Researcher: How does a small protein hold an exposed strand edge, where much of what is on offer is backbone that water can hydrogen-bond just as well? The target is a DUF835 domain-containing protein from an unclassified Thermococcus.

Target sequence: MKIFTLGGASGIFLCDHLEKWELFLTLLNSRKGFVISREPLSFVKRRLGSKEVPVLWLTKVEGENSVHPSRLPYLLQTLVDFMRGEDAPKVVLLDGFEYLVLENGFKPVFKFLTSLKDYALLNNTIVLLPLSKKAFDEREYAMLSKEFPRARSRE

Starting 90-residue minibinder: NNSVNRDDPSRGRVRGNARRYRVEVVRAGRKVIRNIEVEGFLTVIVFDLRTPLAEFEVDIRQRGRTITITVEVTTTDGRTETATVTITVN

Computed backbone of the complex, before any changes:
């Protein structure tokens, strides 16, 4: 038995890297999904099994199903197009946040997230944002915690 | 508005004094998933059941800022599982 509690029914929710796949796959059972992944597509497809979920690999390696971490406007448009596609509940796994911050700096990625949050709220979408608290200084983490609720899990 | 949605023939009820809730029951193989939305919070409870779900009961009780959600599921062979979640709202 597993229990997850989100501080809202749509928007952006912080979560632990260790729980990101279990939480995403659980929410996916009643939702359309999209994955932005720091791991290669083969690793992600193994996690998804037979489920048909769009995946983009966040990497500097050029490829058909990859996206460069500097391309925040493209990433935003891609996710917004997904959210607006069907009138159905949706879940996004937005992995690779620390990598996006490394490439773009904290402020541009935070602005990207606040824009993404608005679209998620409008389109019945849960965006999971896995992160490690240790990757951010105290001020950065305080900004994240104030803007985005944390998904909580137990058992 | 209160609602209960399900994708199986199980029988179920929602009890307690909470207002403005939504309960959705989703079956995914052996897993029965409860999506419970109350006071803007989403709680997701996953039961791994060996036999089909026959009955469920959800108690959503609010006392001050505390919401207690208790879910009991009963399978066709009479086995039960229970989960309790406490949420504090601001």
């Amino acid at each position: 038995m597993k229990i997850f509690t989100l501080g809202g029914a749509s928007g952006i929710f912080l979560c632990d890297h260790l729980e990101k796949w279990e939480l995403f796959l659980t929410l996916l059972n009643s939702r359309k999904g999209f994955v932005i992944s720091r791991e290669p597509l083969s690793f992600v497809k193994r996690r998804l099994g037979s489920k048909e979920v769009p995946v983009l690999w966040l990497t500097k390696v050029e490829g058909e199903n990859s996206v460069h971490p500097s391309r925040l406007p493209y990433l935003l448009q891609t996710l917004v197009d997904f959210m607006r596609g069907e009138d159905a509940p949706k879940v996004v796994l937005l992995d690779g946040f620390e990598y996006l911050v490394l490439e773009n700096g904290f402020k541009p990625v935070f602005k990207f997230l606040t824009s993404l949050k608005d679209y998620a709220l409008l389109n019945n979408t849960i965006v999971l944002l896995p992160l490690s608290k240790k990757a951010f200084d105290e001020r950065e983490y305080a900004m994240l915690s104030k803007e985005f609720p944390r998904a909580r899990s137990r058992e | 508005n209160n609602s209960v949605n399900r994708d199986d023939p199980s029988r179920g009820r929602v009890r307690g004094n909470a207002r403005r809730y939504r309960v959705e029951v989703v079956r995914a193989g052996r897993k029965v998933i409860r999506n419970i939305e109350v006071e803007g919070f989403l709680t997701v409870i996953v039961f791994d059941l060996r036999t089909p779900l026959a009955e469920f009961e959800v108690d959503i009780r609010q006392r001050g800022r505390t919401i207690t959600i208790t879910v009991e599921v009963t399978t066709t062979d009479g086995r039960t599982e229970t989960a309790t979640v406490t949420i504090t709202v601001n």

Modeller: Binder residues 40 to 46 pair backbone to backbone with the target's N-terminal strand and following loop, while a neighbouring binder strand meets the helix carrying target Asn29 and Ser30. All structures and binding effects here are computed, with nothing measured.

Researcher: Take the binder mutation Val46→Asn. The valine's backbone hydrogen-bonds with target Lys2.

Modeller: It ranks far lower, with no reliable pose. Asparagine has the same backbone groups but favours strands less, which may loosen the pairing.

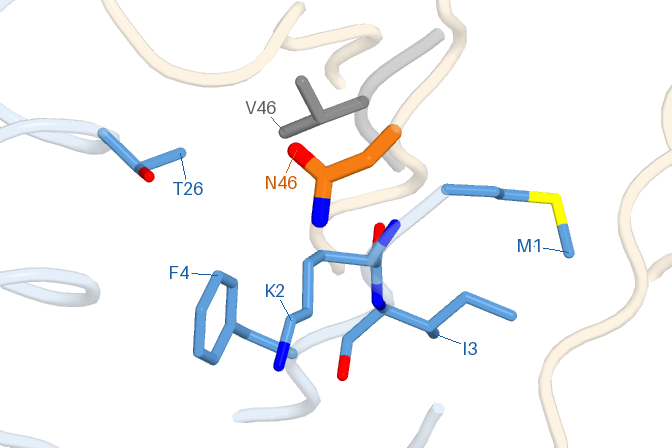
Val46→Asn overlaid on the earlier pose near target Lys2, Phe4 and Thr26, with the old side chain gray, the new one orange and target residues blue. Each close-up shows one of several predicted models, with close polar atoms joined by dashes; a bond that most other predictions lack is treated as absent in the text.

Researcher: What about Phe47→Tyr, where the ring rests against target Met1?

Modeller: Predicted binding is much worse, and the binder's placement becomes uncertain. The added hydroxyl may be costly in nonpolar surroundings, though the contacts cannot establish that.

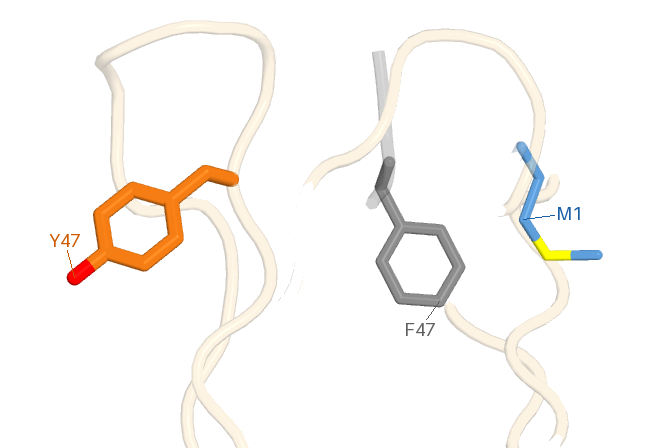
Phe47→Tyr overlaid on the earlier pose beside target Met1.

Researcher: And Phe41→Asn + Ile45→Asn? The phenylalanine covers target Gly7, and the isoleucine touches target Met1 and Ile3.

Modeller: The pair ranks far lower and yields no trustworthy complex. Two amides probably replace the nonpolar packing poorly, but either mutation could be responsible.

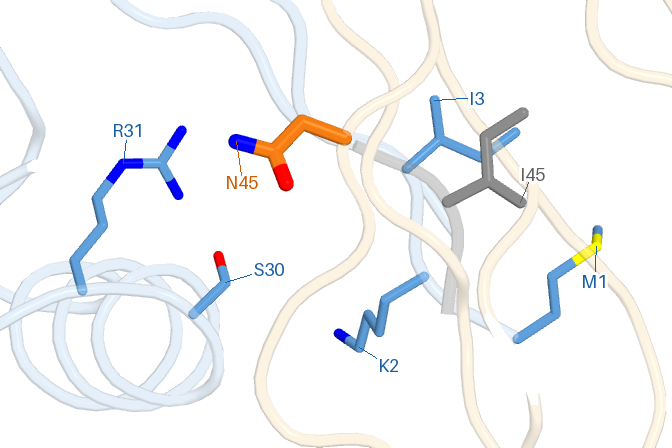
Ile45→Asn overlaid on the earlier pose near target Met1, Lys2 and Ile3.

Researcher: Leu42 meets target Leu6 through both backbone hydrogen bonds and packing. What does Leu42→Val do?

Modeller: It is predicted to impair binding severely, leaving no dependable pose. Valine suits strands, so the likelier trouble is that its shorter side chain cannot fill the leucine's space.

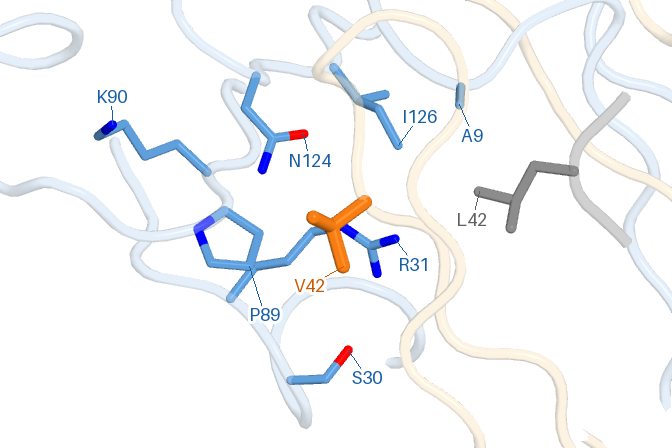
Leu42→Val overlaid on the earlier pose, with target Ala9, Ser30, Arg31 and Ile126 among the residues drawn.

Researcher: How does Val46→Ala fare, opposite target Lys2 again?

Modeller: It ranks far below the starting design, and the docking is unresolved. Alanine and asparagine both lack valine's branching next to the backbone, suggesting that this shape supports the strand.

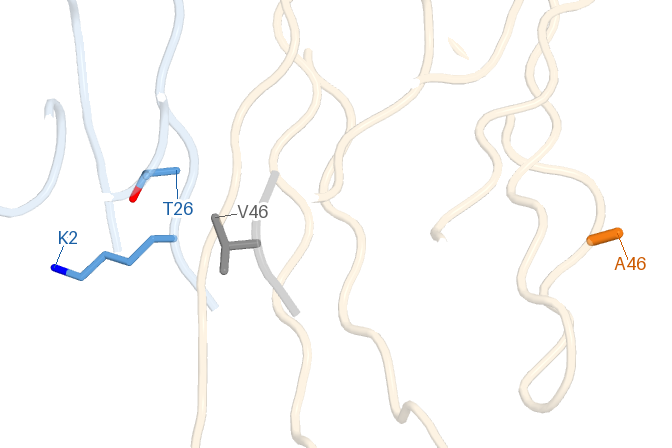
Val46→Ala overlaid on the earlier pose near target Lys2 and Thr26.

Researcher: Consider Thr43→Val. The threonine only grazes target Ile3, Phe4 and Thr5.

Modeller: This is predicted to bind better and becomes the running best. Valine grazes the same residues, and binder Glu37 loses its contact with target Ala9, so the contacts don't explain the gain. Swapping a hydroxyl for a methyl may steady the pairing strand.

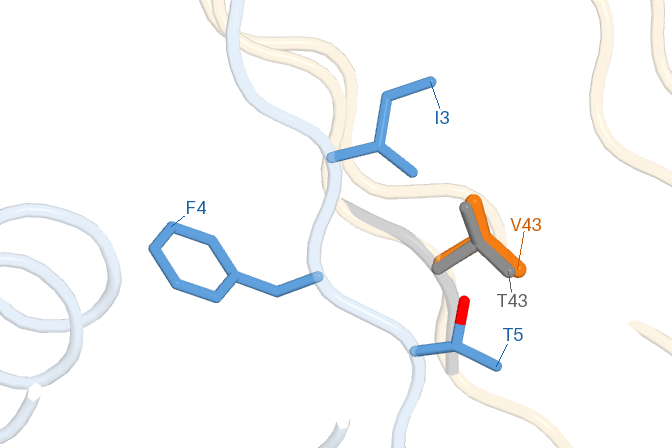
Thr43→Val beside target Ile3, Phe4 and Thr5.

Researcher: With Val43 kept, what about Gly40→Tyr? This loop glycine makes backbone hydrogen bonds with target Gly8 and Ala9.

Modeller: The design ranks much lower, without a credible pose. Glycine can adopt backbone angles that tyrosine finds difficult, and the loop may need them to make those bonds.

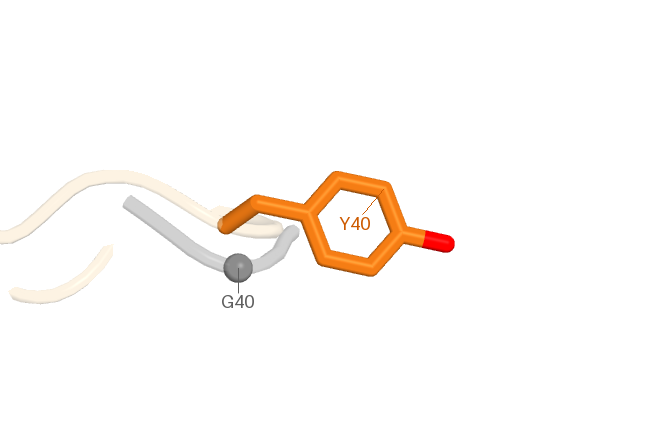
Gly40→Tyr, with no target residue near enough to be drawn.

Researcher: Next is Ile33→Leu + Val44→Ser. The isoleucine lies against target Thr26 and Asn29, and the valine's backbone pairs with target Phe4.

Modeller: Together they are predicted to bind far worse, and no clear arrangement emerges. Both mutations remove a branched, strand-favouring residue, and serine also adds polarity. Their effects cannot be separated.

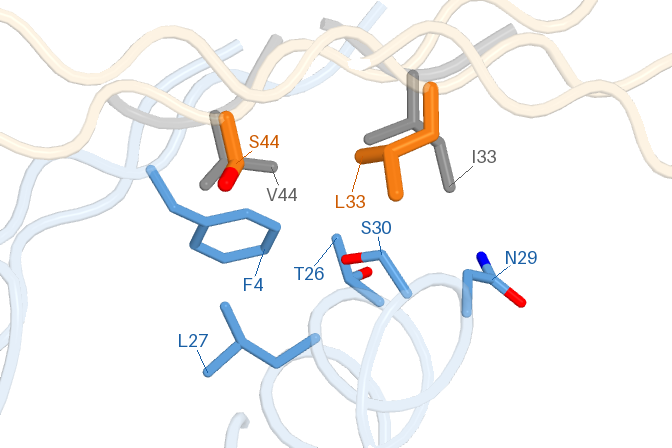
Ile33→Leu + Val44→Ser near target Phe4, Thr26, Leu27, Asn29 and Ser30.

Researcher: And Ile33→Lys + Phe41→Arg, replacing the residues on the target's helix and on its Gly7?

Modeller: That step also ranks far lower, with the pose in doubt. Flexible cations may pack poorly or be repelled by basic residues such as target Arg31, but neither mutation is isolated.

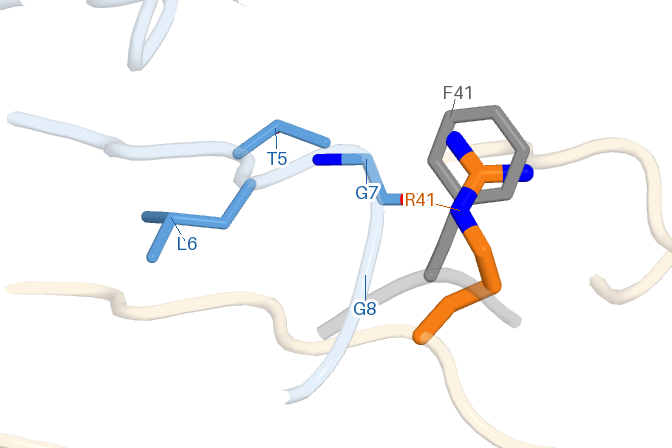
Phe41→Arg beside target Thr5, Leu6, Gly7 and Gly8.

Researcher: Val26 leans on target Asn29. What happens with Val26→Thr?

Modeller: The ranking is essentially unchanged, so valine stays. Threonine only brushes target Asn29 and Ser30, while binder Asn35 shifts its hydrogen bond from target Ser30 to Arg31. This patch seems able to rearrange at little cost.

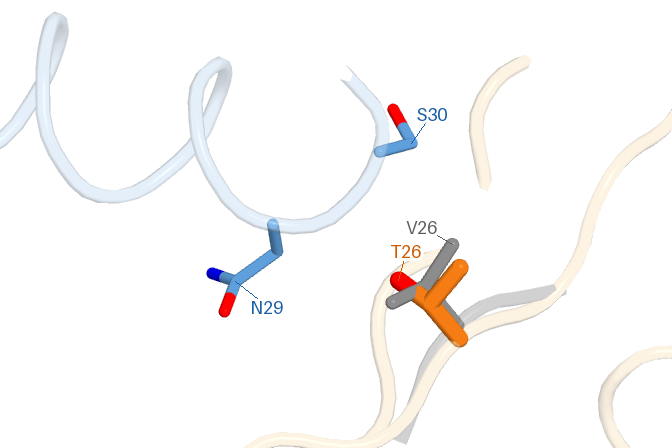
Val26→Thr near target Asn29 and Ser30.

Researcher: What of Val44→Ile, at the backbone pairing with target Phe4?

Modeller: It is predicted to improve binding and joins Val43 in the running best. The pairing persists, and the side chain now packs against target Phe4 and Leu27. The extra carbon probably fills nonpolar space between the target's strand and helix.

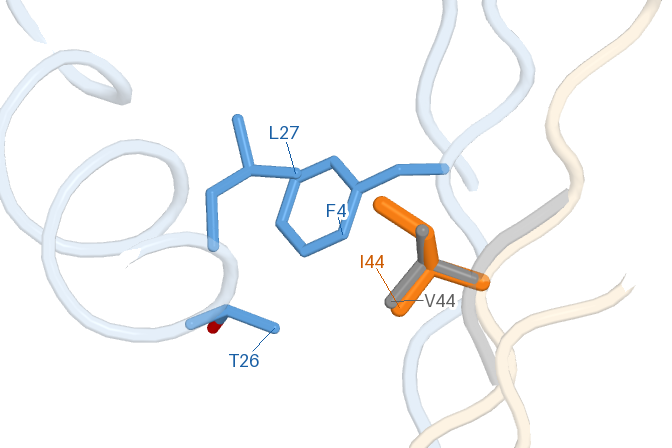
Val44→Ile beside target Phe4, Thr26 and Leu27.

Researcher: How about Phe41→Trp, on the ring over target Gly7?

Modeller: Predicted binding is about the same, and phenylalanine is retained. Tryptophan spreads across target Thr5, Leu6 and Gly7, and binder Val43 settles against target Thr5. Either ring apparently gives enough cover, with no reward for the added contact.

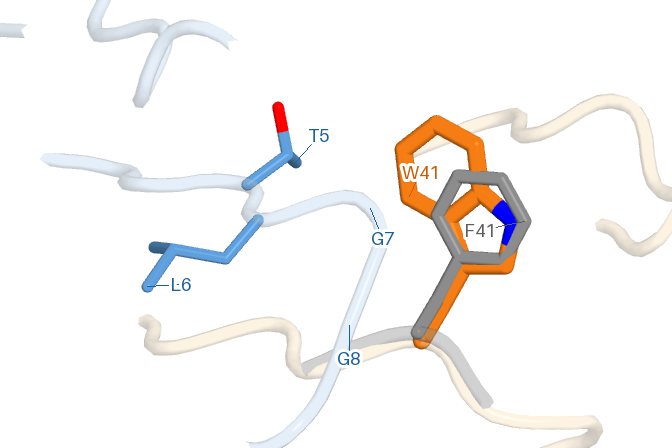
Phe41→Trp beside target Thr5, Leu6, Gly7 and Gly8.

Researcher: And Ser10→Gly, in a loop with no lasting target contact?

Modeller: It ranks level with the running best and is not kept. Glycine makes no steady contact either, so the added flexibility probably matters little to the interface.

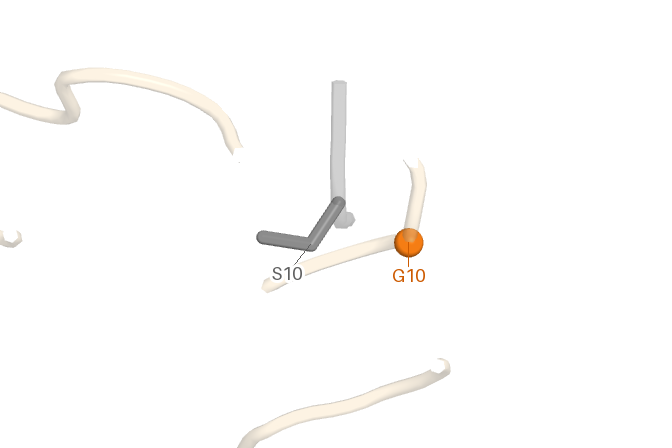
Ser10→Gly, with no target residue within drawing range.

Researcher: Take Arg34→Phe + Ile44→Val. The arginine has no stable target contact, while the isoleucine touches target Phe4 and Leu27.

Modeller: The combination ranks higher and becomes the running best. Val44 keeps its pairing and packing with target Phe4 but loses Leu27, and binder Ile45 lets go of target Met1. Phe34 makes no steady target contact. Still, it alone distinguishes this design from the earlier one with Val43 and Val44, so the gain points to Phe34. The contacts don't say why, though it might stabilise the binder's own sheet.

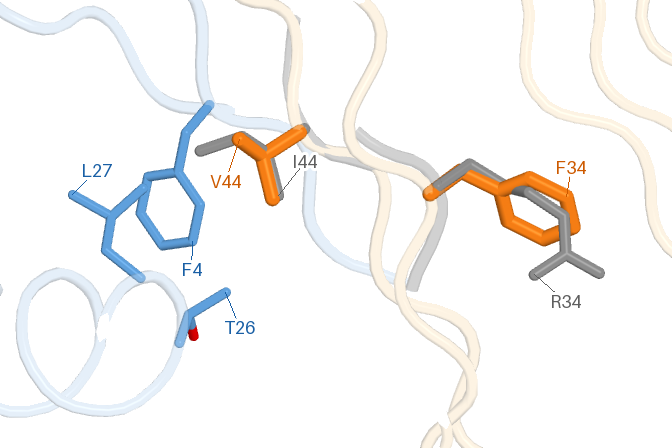
Arg34→Phe + Ile44→Val, with target Phe4, Thr26 and Leu27 drawn.

Researcher: What about Ala28→Asp + Ala83→Leu? The first alanine skims target Asn29, and the second touches target Met1.

Modeller: They are predicted to impair binding and are dropped. Yet Asp28 packs against and hydrogen-bonds with target Asn29, and Leu83 reaches both target Met1 and Ile3. Stripping water from the aspartate or crowding around the leucine might outweigh those contacts, but the cause is unresolved.

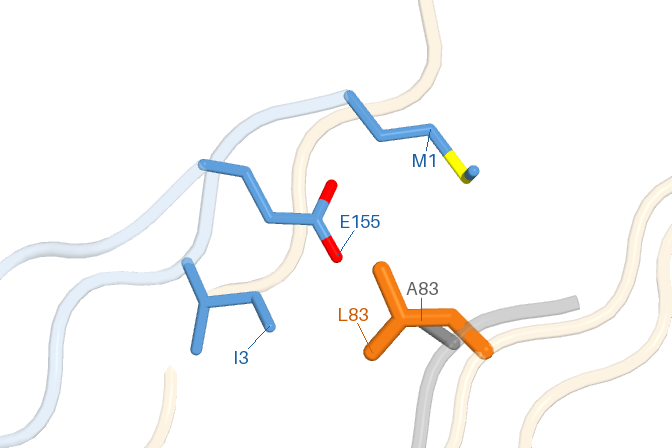
Ala83→Leu near target Met1, Ile3 and Glu155.

Researcher: And Ile33→Asp, where the isoleucine sits against target Thr26 and Asn29?

Modeller: The ranking hardly moves, so isoleucine remains. Aspartate hydrogen-bonds with target Asn29. Binder Glu24 and Asn35 lose their bonds to target Ser30, Asn35 finds target Arg31, and binder Ile45 regains target Met1. Polar bonding seems a fair trade for packing here, which hints that the partner mutations mattered in the earlier pairs involving position 33.

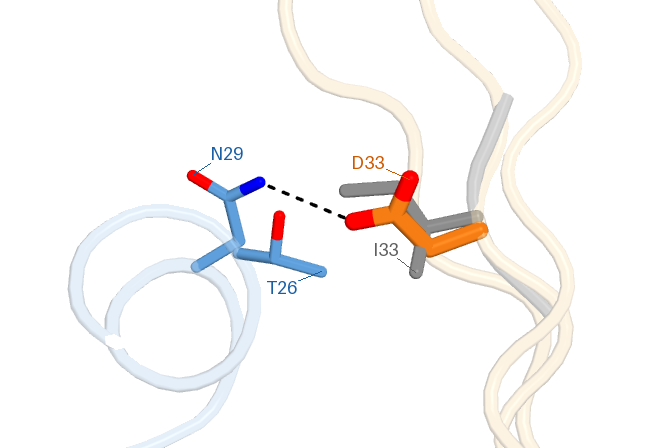
Ile33→Asp beside target Thr26 and Asn29.

Researcher: Which design is best overall, and what does this target want?

Modeller: The best carries Arg34→Phe + Thr43→Val. It ranks far above the start and has a confidently predicted interface.

Final sequence: NNSVNRDDPSRGRVRGNARRYRVEVVRAGRKVIFNIEVEGFLVVIVFDLRTPLAEFEVDIRQRGRTITITVEVTTTDGRTETATVTITVN

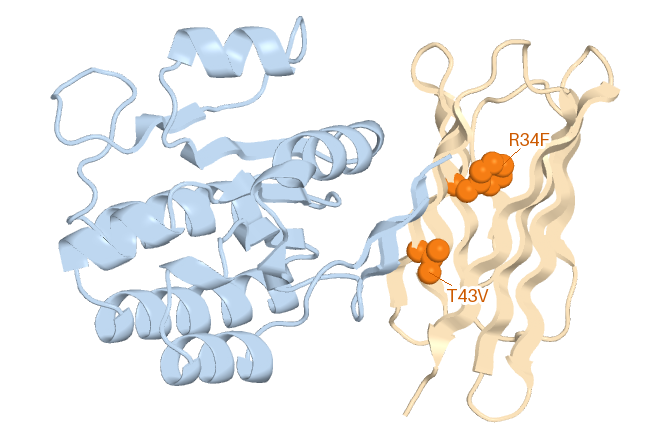
The final complex, with the target pale blue, the binder pale orange and side chains that differ from the start as orange spheres.

Modeller: The predictions favour a largely nonpolar pairing strand, with binder Gly40, Leu42, Val44 and Val46 bonding to the target's backbone. They favour glycine at 40, leucine's reach at 42, valine at 43 and 46, and valine or isoleucine at 44. Isoleucine ranks higher there alongside Arg34, but is untested with the favoured Phe34.

Around that strand, the modelled interface has an aromatic ring at 41 over target Gly7, and Ile45, Phe47, Ala83 and Val85 covering target Met1 and Ile3. Binder Thr84 adds a backbone hydrogen bond to target Arg154. Against the target's helix, binder Glu24 and Asn35 bond to Ser30, and positions 26 and 33 tolerate some polar replacements.

The predictions argue against tyrosine at 40 or 47, valine at 42, and alanine or asparagine at 46. Polar residues at 41, 44 and 45 are suspect too, although they appear only in paired mutations. Extra contacts alone are no reason to expect tighter binding.